User: The target is the flagellar basal-body rod protein FlgC from Planctomycetota.

Target sequence: MDPIEISAAGLRAQRARMDLIAANLANGDTTSARTEVRDGEVRHVPFRRKLAVLLEGAGGLPVVTVVEDRSEFRAESRPGHPHASAAGTVLFPNVDPMVEMVDMMAASRAYEANLTAVEVAKSMHQSALRILG

Starting nanobody, numbered sequentially: QVQLQESGGGLVQAGGSLRLSCAASGSISSNDLMGWYRQAPGKEREFVATITYGGSTIYADSVKGRFTISRDNAKNTVYLQMNSLKPEDTAVYYCAVIRVSRSGFTNRRRYWGQGTQVTVSS

This is the structural model for those sequences.
């Protein structure tokens, strides 16, 4: 596999990861991402945290899949909230902003490393062409 | 902590079908991926398909449209329906559980079954 292709795939993977982390952060208080009808009653379902998982596909190229974090939502008593149940309970996303920010920092560092690798590979290619030419 | 038992392999003629099953026991999280890999003689183990708890799937290009992965979350069992089989599909097929941490990227421990032989004759 071409080293430039491998680094570019890594760049796309880290970008997808950062996009999901940003979405998690932006939706940390989204108490209704969709509604469900259950036994004739409308139920508000909050935003569920998303994770990017890197798998090795055929030929060693990374494939990114999105996994929903199935940990429990956080229930809080908030009578009068527009998304409260009859019992006055609101479900909040299973997003911890501190965890997301740490993950964003890790993803950003990995992105920069892949960008540097692409730039080095391009520079070596250009230098080789100048020597020949 | 995870044990995987594959079944359903065998000998089949080209164009035929097989359905593989894999029962997982032990601690399986709903964040974990389940999937199938295969290894032909003298080749490296290669990705075939994965499925999330919620039913999202990814397939290798070589099997897309012919293979279907599914899972029964209540039984912790993953299936691979293999249609339009070709001699190139001959391999040992391995069931996999991919452990996914809360961070996703940082801890991807894999558990493997012992494999089941699939042989496609022309």

Expert: Every structure here is computed, and every outcome is a prediction drawn from the modeled interface rather than a measurement.

User: Identify the impact of N31W/L33F on binding strength.

Expert: Predicted binding strength decreases. In CDR1, N31 hydrogen-bonds to target D69 and the R70 backbone, while L33 rests against target V53 and L55. The variant has no reliable placement, so crowding by the two aromatics is only a guess. The starting design remains the parent sequence.

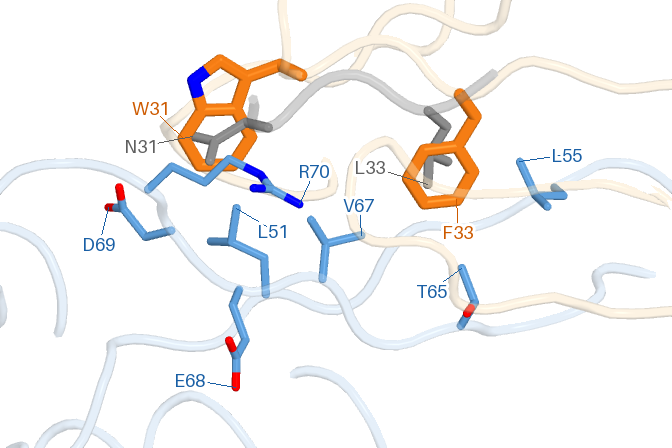
N31W/L33F near target L55, V67, D69 and R70, with old side chains gray, new ones orange and target residues blue. In every panel, a dashed line is a polar contact in that particular model; only those that persist from model to model count as bonds in the text.

User: Indicate whether S103R raises, lowers or preserves binding.

Expert: It raises predicted binding greatly. The CDR3 serine only grazes the target, whereas arginine reaches target D103 and forms a salt bridge. Binder F105 also gains backbone hydrogen bonds with target A52 and L54, and binder I98 meets target L55, though N31 loses its bond to target D69. The charge pair probably helps seat the loop. S103R joins the parent sequence.

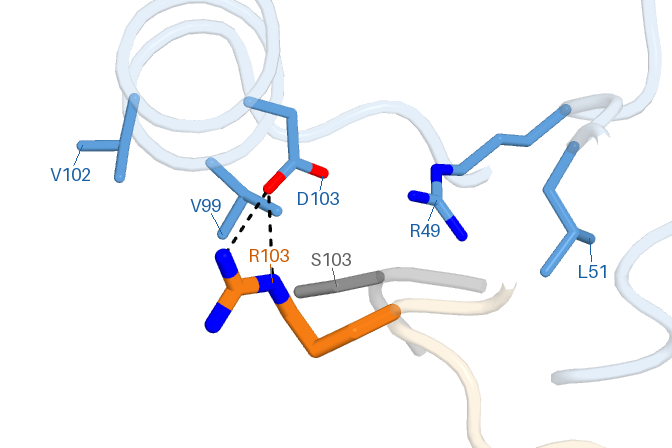
S103R with target R49, L51 and D103.

User: Evaluate Y53W: better binder, worse binder or equivalent?

Expert: About equivalent, as modeled. Either ring at this CDR2 position lies against target R70, so the extra bulk seems to add little. Y53 stays.

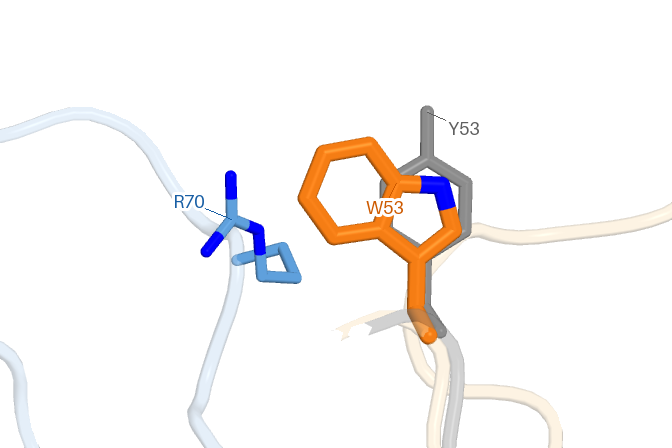
Y53W beside target R70.

User: What does F105A do to binding strength?

Expert: Predicted strength decreases. This CDR3 phenylalanine nestles among target A13, Q14, R17, A52 and L54. Alanine only brushes R17, and the backbone bonds to A52 and L54 disappear too, suggesting that the ring holds the main chain in place. F105 stays.

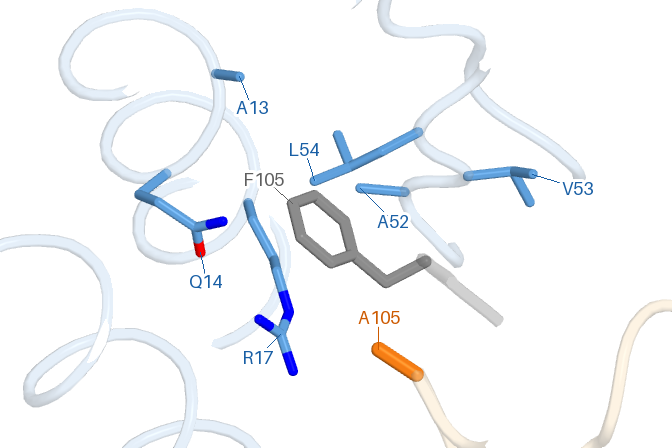
F105A among target A13, Q14, R17, A52 and L54.

User: Does R102E/G104L raise, lower or preserve binding?

Expert: It lowers predicted binding sharply. In CDR3, R102 makes a salt bridge with target D69 and a backbone hydrogen bond to target R49, while G104 skims target L51 and A52. Glutamate could repel D69, but the model finds no dependable pose, and the substitutions cannot be separated here. Neither is kept.

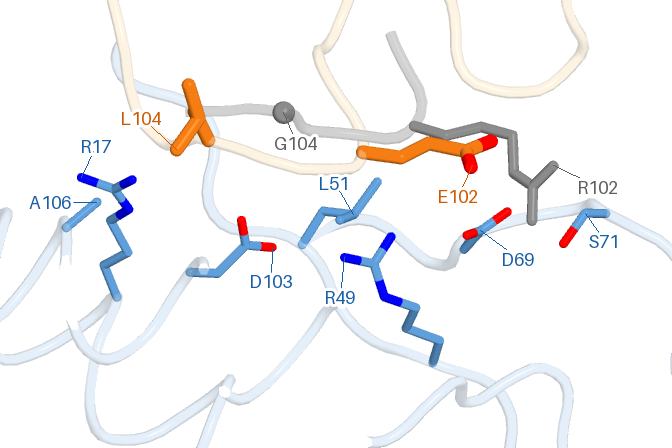
R102E/G104L near target R49, L51, D69 and D103.

User: Is G104L alone better, worse or equivalent?

Expert: A far worse binder in the prediction. Leucine reaches target I21 and D103, but neighboring binder F105 loses its packing against target A13 and Q14 and its backbone bond to A52. Glycine's small size or flexibility probably lets that ring settle, so G104 stays.

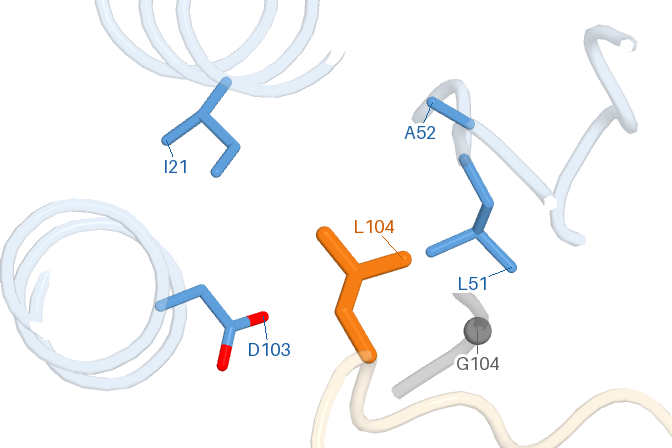
G104L with target I21, L51, A52 and D103.

User: How does Y53L/R108Y affect binding strength?

Expert: Predicted strength increases. At CDR3 position 108, tyrosine keeps arginine's contact with target V53 and its hydrogen bond to the L54 backbone, and adds packing against L54 and L55. Binder L53 makes only light contact with target R70. A ring on that hydrophobic strand is the likelier source of the gain, though this step cannot prove it. Both enter the parent sequence.

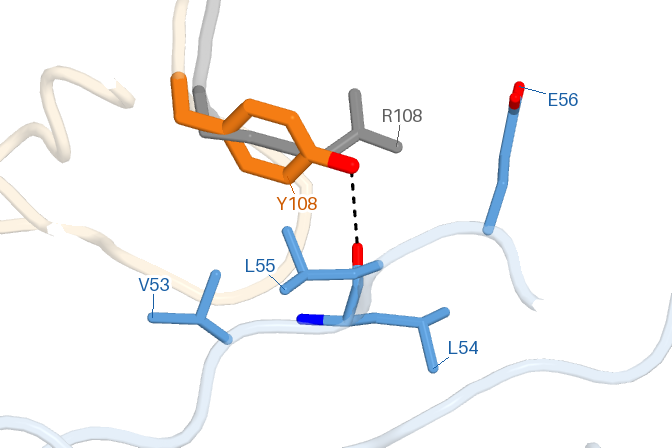
R108Y along target V53, L54, L55 and E56.

User: Indicate whether I98L/Y108F raises, lowers or preserves binding.

Expert: It lowers it, in the model. In CDR3, I98 sits against target L55, which leucine hardly reaches. F108 keeps target V53 but gives up the packing on L54 and L55 and the hydrogen bond. Either substitution could be responsible, and both are dropped.

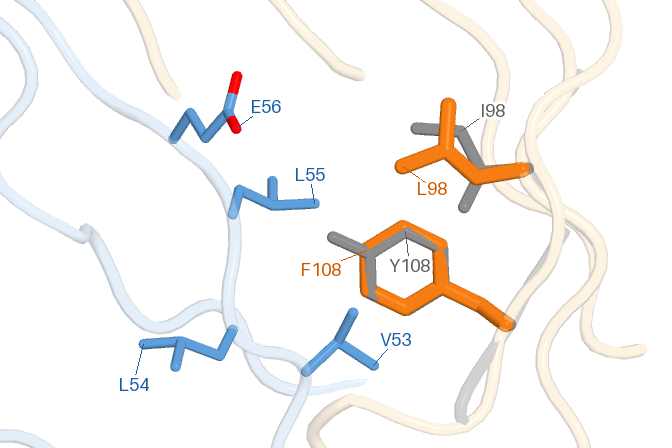
I98L/Y108F along target V53, L54 and L55.

User: Evaluate I58L/R103G: better, worse or equivalent?

Expert: A worse binder is predicted. In CDR2, leucine keeps isoleucine's contact with target V63 but loses T65. Glycine removes the salt bridge to target D103, and binder R102 loses packing against target D69 and S71. The missing bridge is a plausible cause, though it is not isolated. The parent sequence stands.

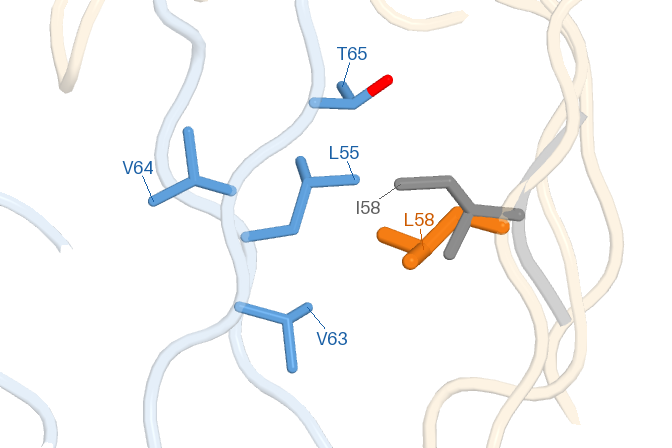
I58L near target V63 and T65.

User: Identify the impact of L33I/Y59L.

Expert: Predicted binding strength increases. In the parent sequence, L33 rests on target V67, while isoleucine spans V53, L55 and V67, perhaps because its branching fits these strands better. In CDR2, Y59 has no lasting contact, and leucine just grazes target A58. Framework Y37 gains a hydrogen bond to target E56, while binder I58 leaves target V63 and T65. The credit cannot be divided, and both are carried forward.

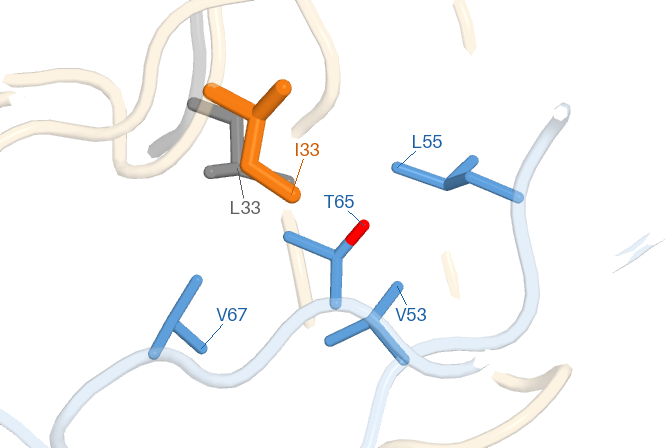
L33I with target V53, L55, T65 and V67.

User: Does Y108R raise, lower or preserve binding?

Expert: It lowers predicted binding. Arginine still bonds to the target's L54 backbone but lacks tyrosine's packing against V53 and L55, and binder Y37 lets go of target E56. This single reversal suggests that the hydrophobic contact matters beyond the hydrogen bond. Y108 stays.

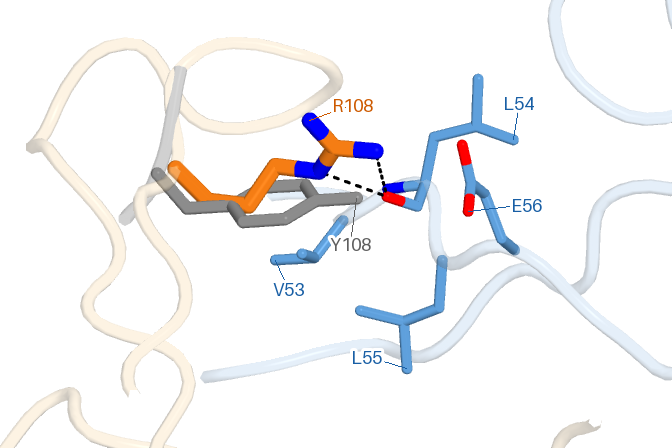
Y108R along target V53, L54, L55 and E56.

User: Is R102N better, worse or equivalent?

Expert: Far worse, as computed. Arginine lies along target D69 and S71 and forms a salt bridge with D69, despite the like charge of target R49 nearby. Short, neutral asparagine scarcely reaches D69 or S71, and the backbone bond to R49 goes too. Both length and charge probably matter, and R102 stays.

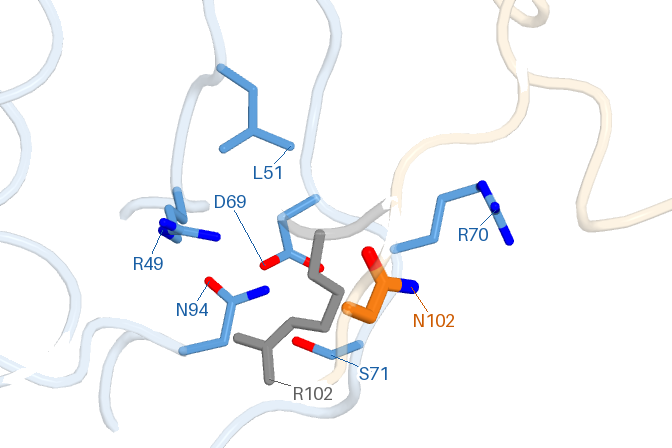
R102N with target R49, D69 and S71.

User: What is the impact of I58R/F105D?

Expert: Predicted binding strength decreases. Binder position 58 trades target G57 and A58 for V63. Aspartate at 105 loses all of phenylalanine's packing and backbone bonds and only brushes target D103, a like charge. That agrees with F105A, although I58R may contribute. Neither is kept.

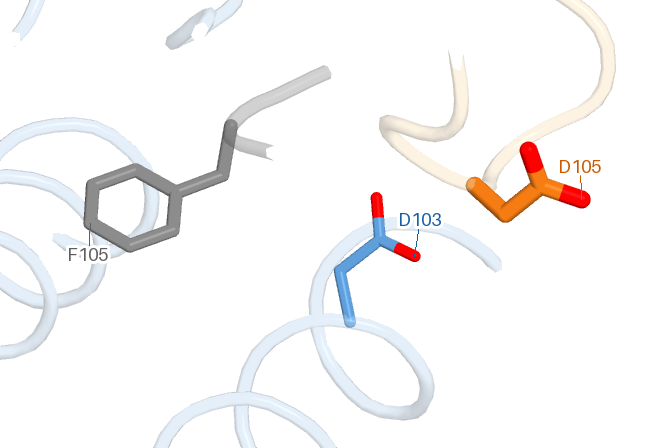
F105D near target D103, with the old binder laid onto the new pose.

User: Indicate whether L53S/R102Y raises, lowers or preserves binding.

Expert: It lowers predicted binding greatly, and the pose shifts. Serine gives up leucine's contact with target R70. Tyrosine lies against target L51, D69 and R70 but makes neither the salt bridge nor the backbone bond to R49. Given R102N, losing arginine is the likelier cause. The parent sequence is unchanged.

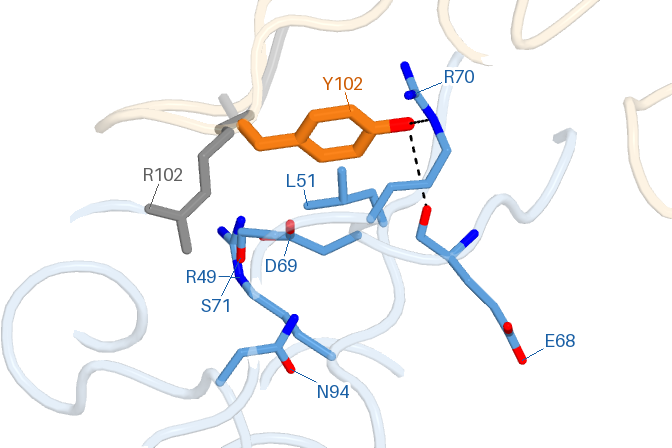
R102Y with target R49, L51, D69 and R70.

User: Evaluate S29F/Y108R: better, worse or equivalent?

Expert: A worse binder, by prediction. In CDR1, S29 has no stable contact, and phenylalanine only skims target R70. R108 again lacks the packing against target V53 and L55, and binder Y37 again loses target E56. The new ring does not appear to compensate, so both are dropped.

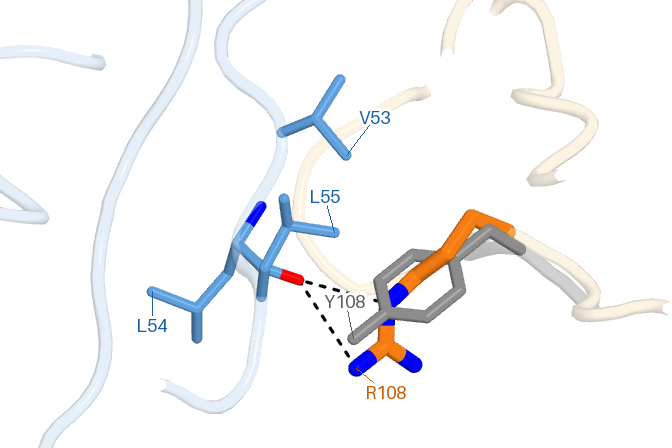
Y108R beside target V53, L54 and L55.

User: Which design is best overall?

Expert: It carries L33I/Y53L/Y59L/S103R/R108Y and is predicted to bind far better than the start, with a confidently modeled interface.

Final sequence: QVQLQESGGGLVQAGGSLRLSCAASGSISSNDIMGWYRQAPGKEREFVATITLGGSTILADSVKGRFTISRDNAKNTVYLQMNSLKPEDTAVYYCAVIRVSRRGFTNYRRYWGQGTQVTVSS

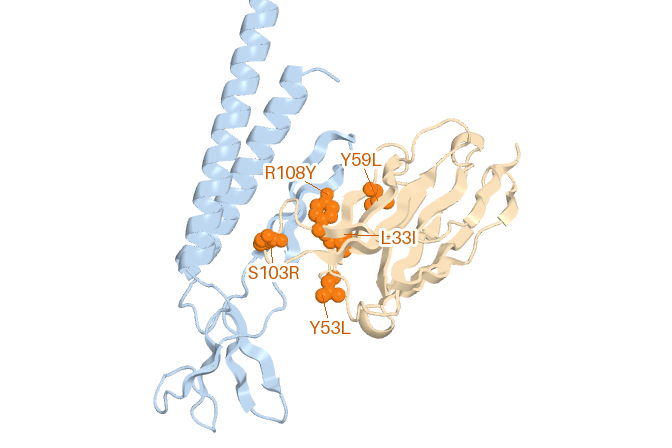
The final complex, with the target pale blue, the binder pale orange and side chains that differ from the start as orange spheres.

User: What does this target want from a binder?

Expert: The predictions favor an interface carried mainly by CDR3. They favor long, positive side chains at binder 102 and 103, paired with target D69 and D103, followed by glycine at 104. An aromatic ring at 105 fits between the target's helix at A13, Q14 and R17 and its strand at A52 and L54.

The hydrophobic target surface of V53, L55 and V67 favors tyrosine at binder 108 and branched side chains such as I33, I98 and V100, though those three are not tested singly. Framework Y37 and CDR3 R110 meet target E56 with a hydrogen bond and a salt bridge. Binder 53 appears more tolerant.

The predictions argue against replacing R102, adding bulk at 104, removing the ring at 105, returning to arginine at 108, or placing large aromatics at 31 and 33 together.